Editing a minibinder against a Flavobacteriales hydrolase

The target was a hydrolase from Flavobacteriales.

Target sequence: MIIQLDFDGTLVNFNYPLVGNLNLGCKEVVAELFERGHTIHLNTYRANISTIDLENALEFLKNNELMHCISVVNSQKKLPPTWDIDAAIELNELFLDDDSDGIPLKWDHTGKMKMVDWRVVKSLLKQKQII

Starting minibinder sequence: QSLKEILKEQFEEFEEFIKKNPSEDSEKILREIKTIKELFEKANSKEEILAFLYELLEIYKSDRPFRYLVYKLLRIVEQQ

Computed backbone of the complex, before any changes:
């Protein structure tokens, strides 16, 4: 299926304009999605803002061995849909984005912002045989 | 360069970004930034500016354009 993968608050804690710290568990799930043959698009607001902001995100992905999993880089035009894996399967498109209403979230290390909880997301994706 | 002048430049840059990248929310965003600019003109200290930025973060944490703007402004103000 097509995976629309966000960056800030999803792969890293939200720390714009800086690149945040790696969100634990994300690399394992993204790698499993890639190995299962899903098409992964990086869908980040950094691409809307500037070339430099996007390049910083891409450099982070290269440094964390994730860039090879990404087939397309897109700007964000709309908010992601509500978190609903069954609807995503039917539409053949899944958003992994901290702004998706109802996606599992956890506090980042600062305690000030939430980010995707990849431990819970991984369990849900396994239950649905997406990974 | 003063903190208020730096913030004014950032607001103008943001307004230009929104105008160059129109969406169905563009008019709403431009109205809201206008109100925000007026509030920052009235601020009398770095402490007042920071307190206001934290309030804006709560208001706009689910609004991508403003969330990204407010986080950038927080970094700028904290470095002054």
């Amino acid at each position: 299926m097509i995976i629309q993968l966000d960056f800030d608050g999803t792969l890293v804690n939200f720390n714009y304009p800086l690149v945040g710290n790696l969100n634990l568990g994300c690399k394992e799930v993204v790698a499993e999605l890639f190995e299962r043959g899903h098409t992964i698009h990086l869908n980040t607001y950094r691409a809307n803002i500037s070339t430099i902001d996007l390049e910083n995100a891409l450099e982070f992905l290269k440094n964390n061995e994730l860039m090879h999993c990404i087939s397309v880089v897109n700007s964000q035009k709309k908010l992601p849909p509500t978190w609903d894996i069954d609807a995503a399967i039917e539409l053949n498109e899944l958003f992994l984005d901290d702004d998706s209403d109802g996606i599992p979230l956890k506090w980042d290390h600062t305690g000030k912002m939430k980010m995707v909880d990849w431990r819970v997301v991984k369990s849900l994706l396994k239950q649905k045989q997406i990974i | 360069q003063s903190l208020k002048e730096i913030l004014k430049e950032q607001f103008e840059e943001f307004e230009e970004f929104i105008k160059k990248n129109p969406s169905e929310d563009s008019e709403k965003i431009l109205r809201e930034i206008k109100t925000i600019k007026e509030l920052f003109e009235k601020a009398n200290s770095k402490e007042e500016i920071l307190a206001f930025l934290y309030e804006l973060l709560e208001i706009y944490k689910s609004d991508r354009p403003f969330r990204y703007l407010v986080y950038k402004l927080l970094r700028i103000v904290e470095q002054q």

All structures and binding outcomes here were computed, not measured.

The first mutant combined F17Y and Y68R. The binder's F17, on helix 1, had rested against target Y45, N48 and I49. Its Y68, on helix 4, had hydrogen-bonded to target D8 while nestling among F14, Y16, Y45 and I49. The modelled interface deteriorated sharply, and the binder could no longer be placed reliably. Arginine probably suited that largely aromatic pocket poorly, although the two edits were not separated.

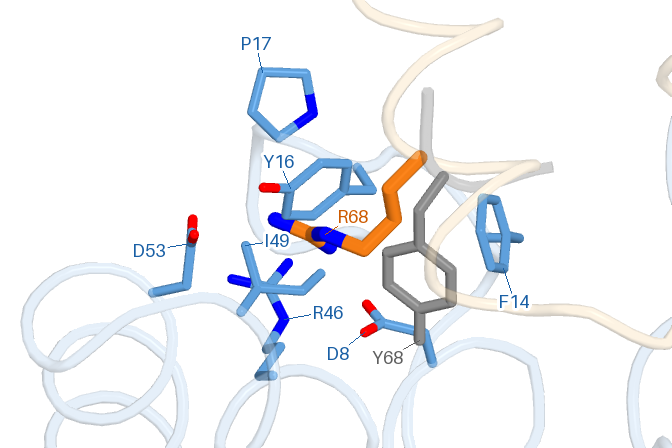
Y68R, overlaid on the earlier design's pose, with the old side chain in gray, the new one in orange and target residues including D8, F14, Y16 and I49 in blue. The close-ups each come from a single predicted structure, whose polar contacts are dashed; the text follows the consensus of the predictions, so the two can differ.

Y54S and R64P came next. Binder Y54, on helix 3, had only grazed target K112, whereas R64, on helix 4, had formed salt bridges with target D97 and D99, hydrogen-bonded to Q76 and leaned on Y45. This mutant was predicted to bind more weakly than the start. S54 made no lasting contact and P64 kept only target Y45, though binder R75 gained a hydrogen bond to target N15. Removing a positive charge from beside the aspartates was the likeliest cost.

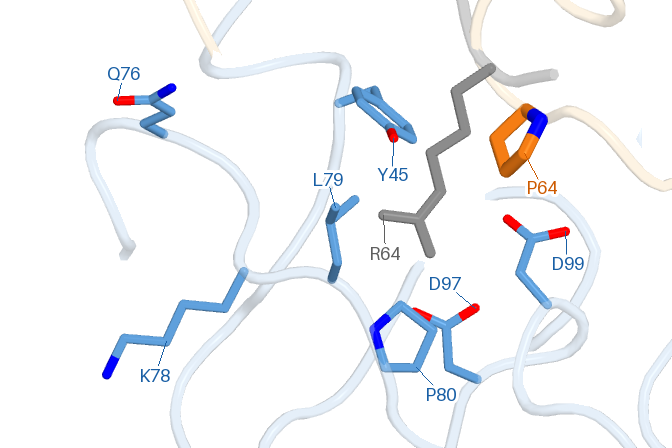
R64P with target Y45, Q76, D97 and D99.

K72Q changed a helix 4 lysine that had just brushed target Y16 and P17. The result was a far poorer predicted binder than the start, with no dependable placement on the target. Such light contacts did not explain so large a loss, though the lysine's charge or long aliphatic stem may have mattered.

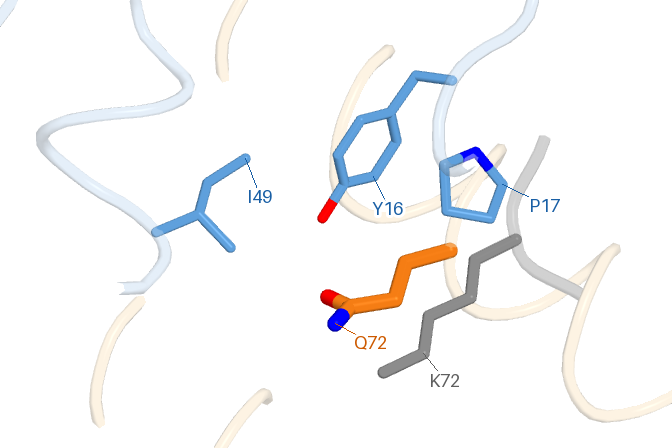
K72Q beside target Y16, P17 and I49.

Y68W put tryptophan in place of the tyrosine that bonded to target D8 and lay among F14, Y16, Y45 and I49. Predicted binding was much weaker, and no trustworthy arrangement of the complex emerged. An aromatic ring was evidently not enough here. The pocket probably needed both tyrosine's size and a hydroxyl positioned to reach the aspartate.

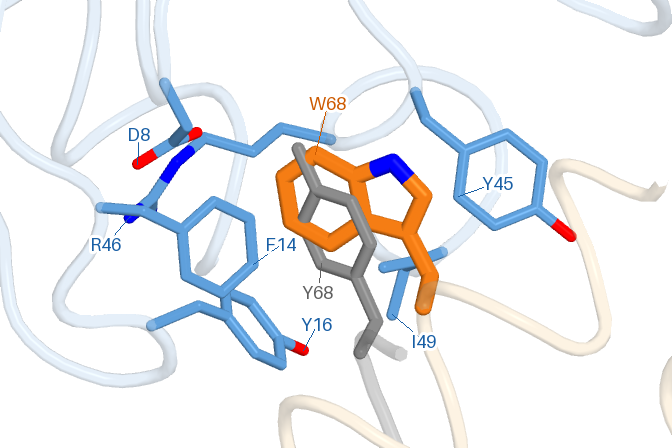
Y68W among target D8, F14, Y16, Y45, R46 and I49.

I49A trimmed the binder's own I49, a helix 3 residue with no persistent contact with the target. The modelled interface was essentially unchanged. Alanine also stayed clear of the target, which presumably explained the indifference, and the starting design remained the running best.

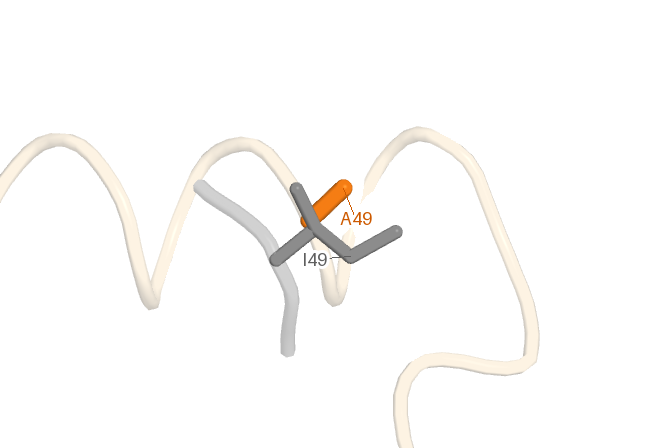
I49A in the binder, with no target residue near enough to draw.

Y71F removed the hydroxyl from a helix 4 tyrosine lying against target F14 and M113. The modelled interface improved, and this mutant became the running best. Phenylalanine kept both neighbours and added target N15. A plain ring probably suited the greasy phenylalanine and methionine surface better, since a hydroxyl is costly to shield from water when it has no partner.

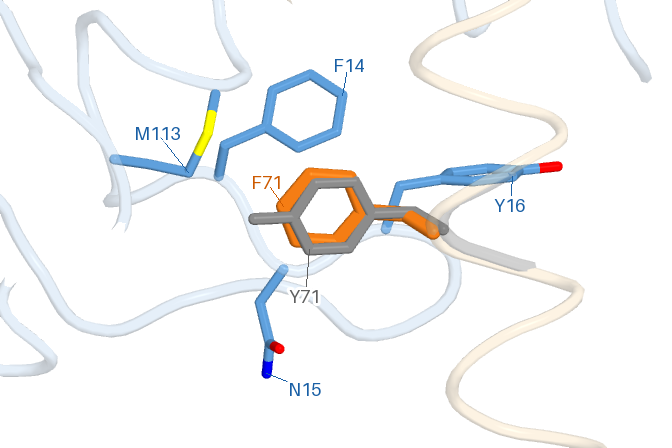
Y71F against target F14, N15, Y16 and M113.

With F71 carried forward, R64K was paired with R75V. Binder R64 had contacted target Y45, Q76 and D99, and R75, farther along helix 4, had covered target P17 and L18. The pair made a poorer predicted binder than the running best. K64 stayed against target Y45 and bridged to D97 and D99, but V75 reached only P17. New salt bridges from binder R67 and E78 to target D98 and K112, respectively, did not compensate. Either the changed cation or valine's shorter reach could have been responsible.

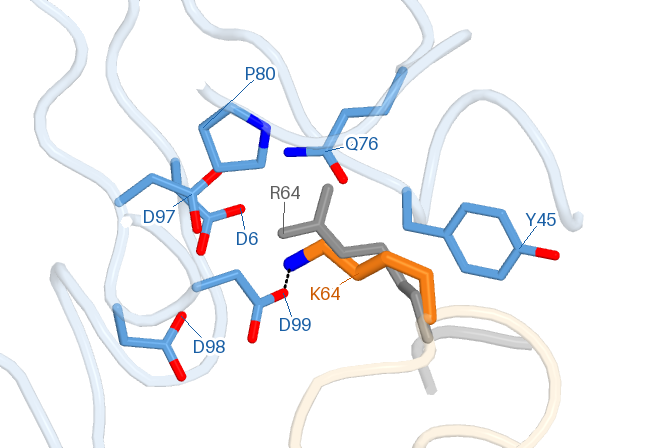
R64K near target Y45, Q76, D97 and D99.

Another mutant joined R64E with F71W, reversing the charge next to target D99 and enlarging the ring that touched target F14, N15 and M113. It was predicted to bind more weakly. E64 found a salt bridge with target K77 but sat close to the like charges of D6 and D99. W71 added target Y16, while binder F17 lost target Y45. Repulsion was the more obvious explanation, although the tryptophan's share was unknown.

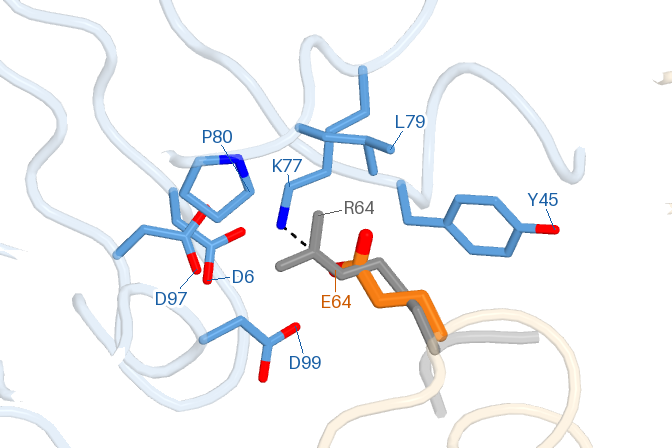
R64E with target D6, Y45, K77, D97 and D99.

L57V shortened a helix 3 leucine that had made only glancing contact with target M113. The modelled interface deteriorated badly. Valine still skimmed M113, binder K72 lost target P17, and binder R64 and R67 actually gained salt bridges. The contacts did not account for the size of the drop. Valine, being branched close to the backbone, may have disturbed the helix or its fit within the binder.

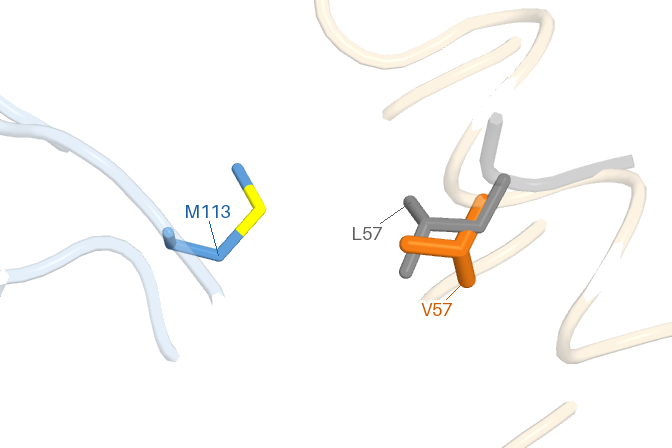
L57V next to target M113.

P65A and F71I both altered helix 4, where P65 had lightly touched target Y45 and F71 had sat on target F14, N15 and M113. Together they gave a much poorer predicted binder. A65 settled against Y45, and I71 retained F14 and M113 but lost N15. Isoleucine may have been a poor substitute for a flat ring, or the proline may have helped shape the beginning of the helix.

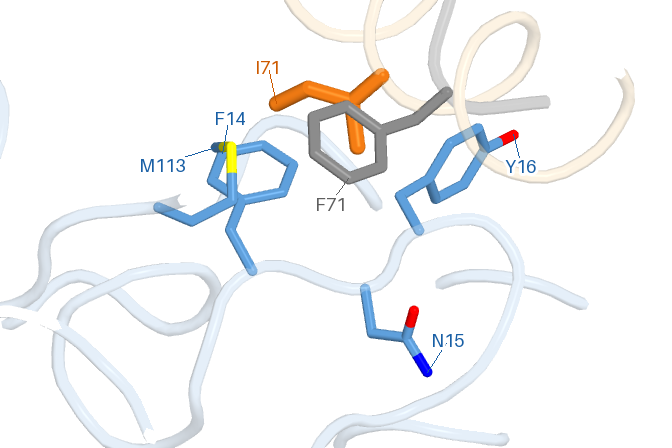
F71I with target F14, N15, Y16 and M113.

R64E was then combined with P65Q, replacing the arginine that engaged target Y45, Q76 and D99 and the proline at the edge of Y45. This mutant was predicted to bind far more weakly, and its position on the target was too uncertain to read contacts from. A carboxylate facing aspartates was again a plausible cause. Both mutants lacking P65 had fared very badly, but neither isolated the proline.

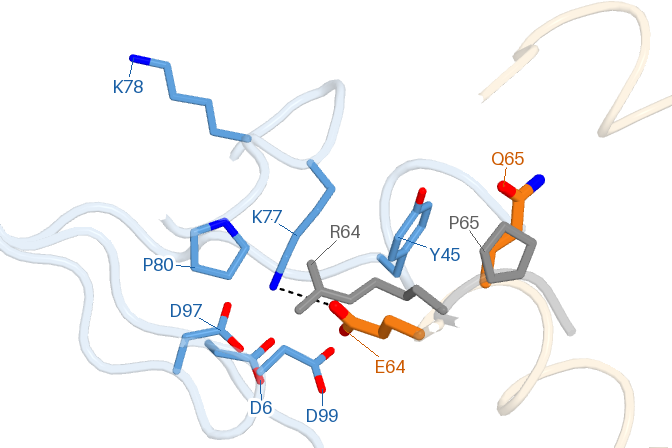
R64E and P65Q near target D6, Y45, D97 and D99.

R64K on its own kept the positive charge at the position touching target Y45, Q76 and D99. The modelled interface deteriorated. Yet lysine retained all those partners and added salt bridges to target D6 and D97, so lost contacts were not the explanation. Arginine's broad guanidinium group, which donates hydrogen bonds in several directions, may have fitted the acidic cluster better than a compact amine.

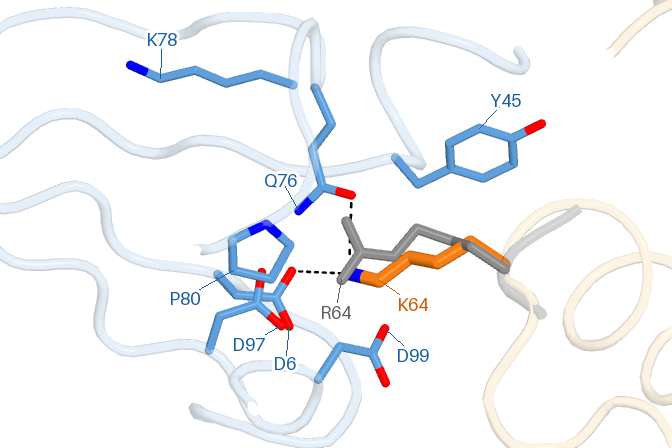
R64K among target D6, Y45, Q76, D97 and D99.

F17V and R75Y changed two separate patches. Binder F17 had lain against target Y45, N48 and I49, and R75 against target P17 and L18. The mutant was predicted to bind more tightly, and both edits joined Y71F in the running best. V17 touched only target I49, while Y75 kept P17 and L18. Binder N21 now rested on target N48, and R64 gained salt bridges to target D6 and D98. Tyrosine's ring may have suited the proline and leucine surface, or the smaller valine may have let the binder settle closer, but neither edit could be credited alone.

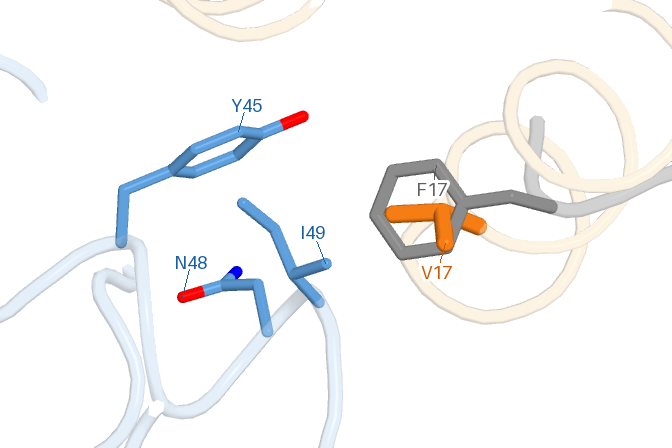
F17V beside target Y45, N48 and I49.

On this new background came F11A with K72A. Binder F11, on helix 1, had no regular partner on the target, while K72 by now lay against target Y16 and P17. Predicted binding weakened. A11 remained out of contact and A72 kept only Y16, although the binder's F14 picked up target I49 and its F71 picked up target Y16. Uncovering target P17 may have contributed, as may altered packing inside the binder.

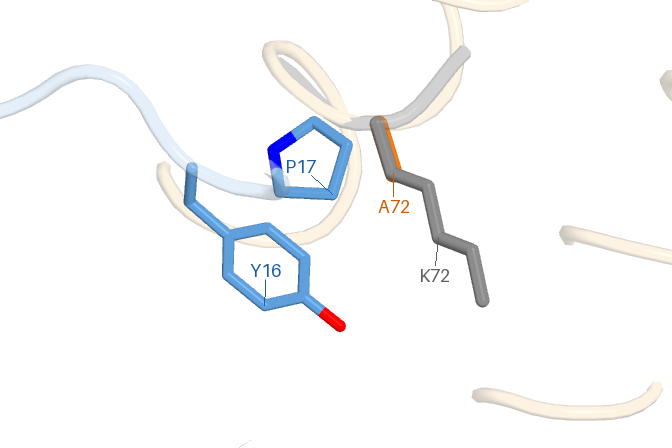
K72A with target Y16 and P17.

V17W and R67Y introduced two aromatic side chains. Binder V17 had touched target I49, and R67, on helix 4, had lain across target F14 while forming a salt bridge to D99. The modelled interface deteriorated steeply. W17 shifted to target N48 and hydrogen-bonded to its backbone, and Y67 met target F14 and M113 without the salt bridge. Binder N21 lost its packing against target N48, and R64 let go of target Q76. Crowding at position 17 and lost charge at 67 were both credible causes.

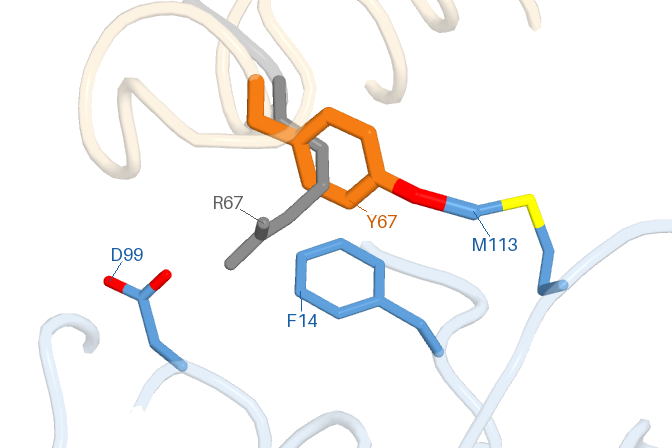
R67Y near target F14, D99 and M113.

Y68E placed an acid where tyrosine had bonded to target D8 and filled the space between F14, Y16, Y45 and I49. This was a far poorer predicted binder, for which no reliable bound position was found. Glutamate would be expected to repel D8 and leave the hydrophobic walls uncovered. Along with the arginine and tryptophan results, this suggested a pocket quite specific for tyrosine.

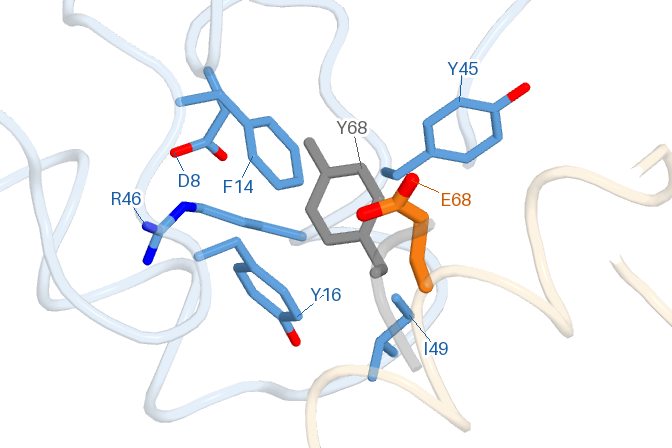
Y68E among target D8, F14, Y16, Y45, R46 and I49.

R64K and K72A were next made together. Binder R64 had bridged to target D6, D97, D98 and D99 and contacted Y45 and Q76, while K72 had covered target Y16 and P17. The mutant was predicted to bind more weakly than the running best. K64 lost the bridge to D98, and A72 lost P17. The direction agreed with the earlier single lysine edit at 64, although the alanine could also have contributed.

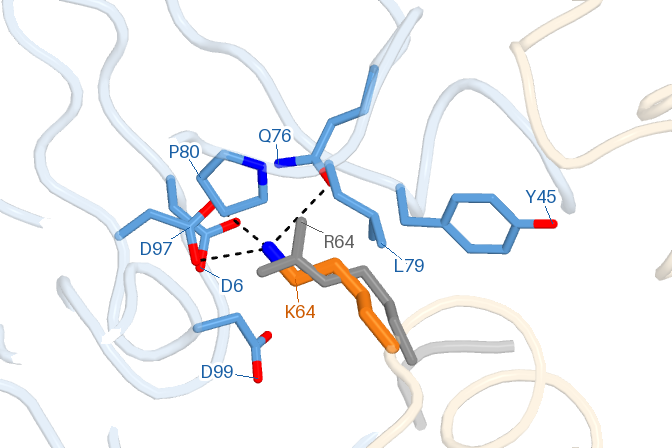
R64K beside target D6, Y45, Q76, D97 and D99.

K72A alone cut back the lysine lying on target Y16 and P17. The modelled interface deteriorated greatly. Alanine hardly reached either residue, and the binder shifted. Its R64 lost target Q76 and its N21 no longer rested on target N48, while its S23 formed hydrogen bonds to both. As with glutamine here, the result suggested that lysine helped seat helix 4. Why the double mutants containing K72A suffered less was unclear.

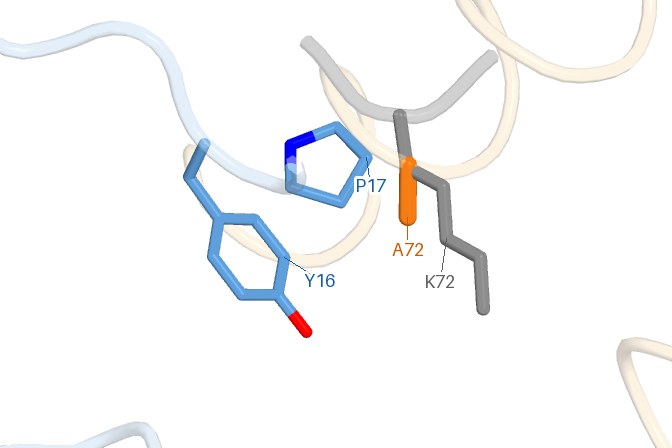
K72A next to target Y16 and P17.

R67F and Y75K exchanged a cation for a ring and a ring for a cation. Binder R67 had engaged target F14 and D99, and Y75 had rested on target P17 and L18. Predicted binding was much weaker, and the binder adopted a different orientation. F67 lay on target Y45, while K75 met target F14 and M113 and bridged to D98 and D99. The acidic patch seemed to have recruited the new lysine in place of the missing arginine, at the expense of the original fit.

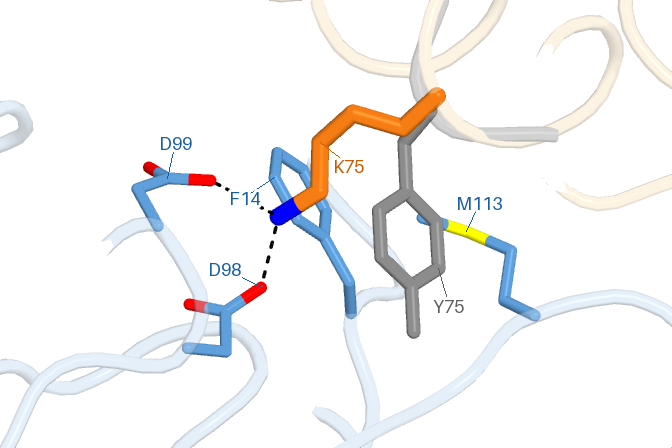
Y75K, with the old binder overlaid on the new pose, near target F14, D98, D99 and M113.

The best design overall carried F17V, Y71F and R75Y. It was a far better predicted binder than the start, and its interface was modelled with confidence.

Final sequence: QSLKEILKEQFEEFEEVIKKNPSEDSEKILREIKTIKELFEKANSKEEILAFLYELLEIYKSDRPFRYLVFKLLYIVEQQ

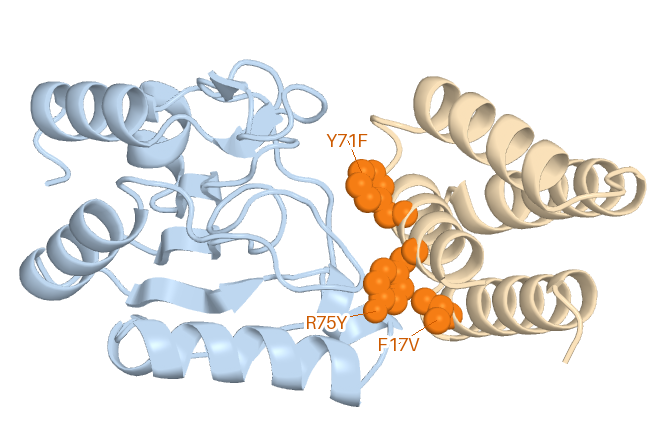
The whole final complex, with the target in pale blue, the binder in pale orange and side chains that differ from the start as orange spheres.

The predictions favored a binder whose helix 4 brought positive charge to the target's aspartates and well-fitted rings to the hydrophobic surface alongside. Binder position 64 did best as arginine, facing target D6 and D97 to D99, where even lysine fell short. Position 68 needed tyrosine, bonded to target D8, and position 72 needed lysine, over target Y16 and P17. Phenylalanine was preferred at 71, against target F14 and M113. On the evidence of paired edits only, the predictions also favored proline at 65, arginine at 67 beside target D99, and tyrosine at 75 on target P17 and L18 together with valine at 17 on target I49. They argued against acids facing the aspartates, a larger ring at 68, shorter neutral side chains at 72, and valine in place of binder L57, even though that leucine scarcely met the target.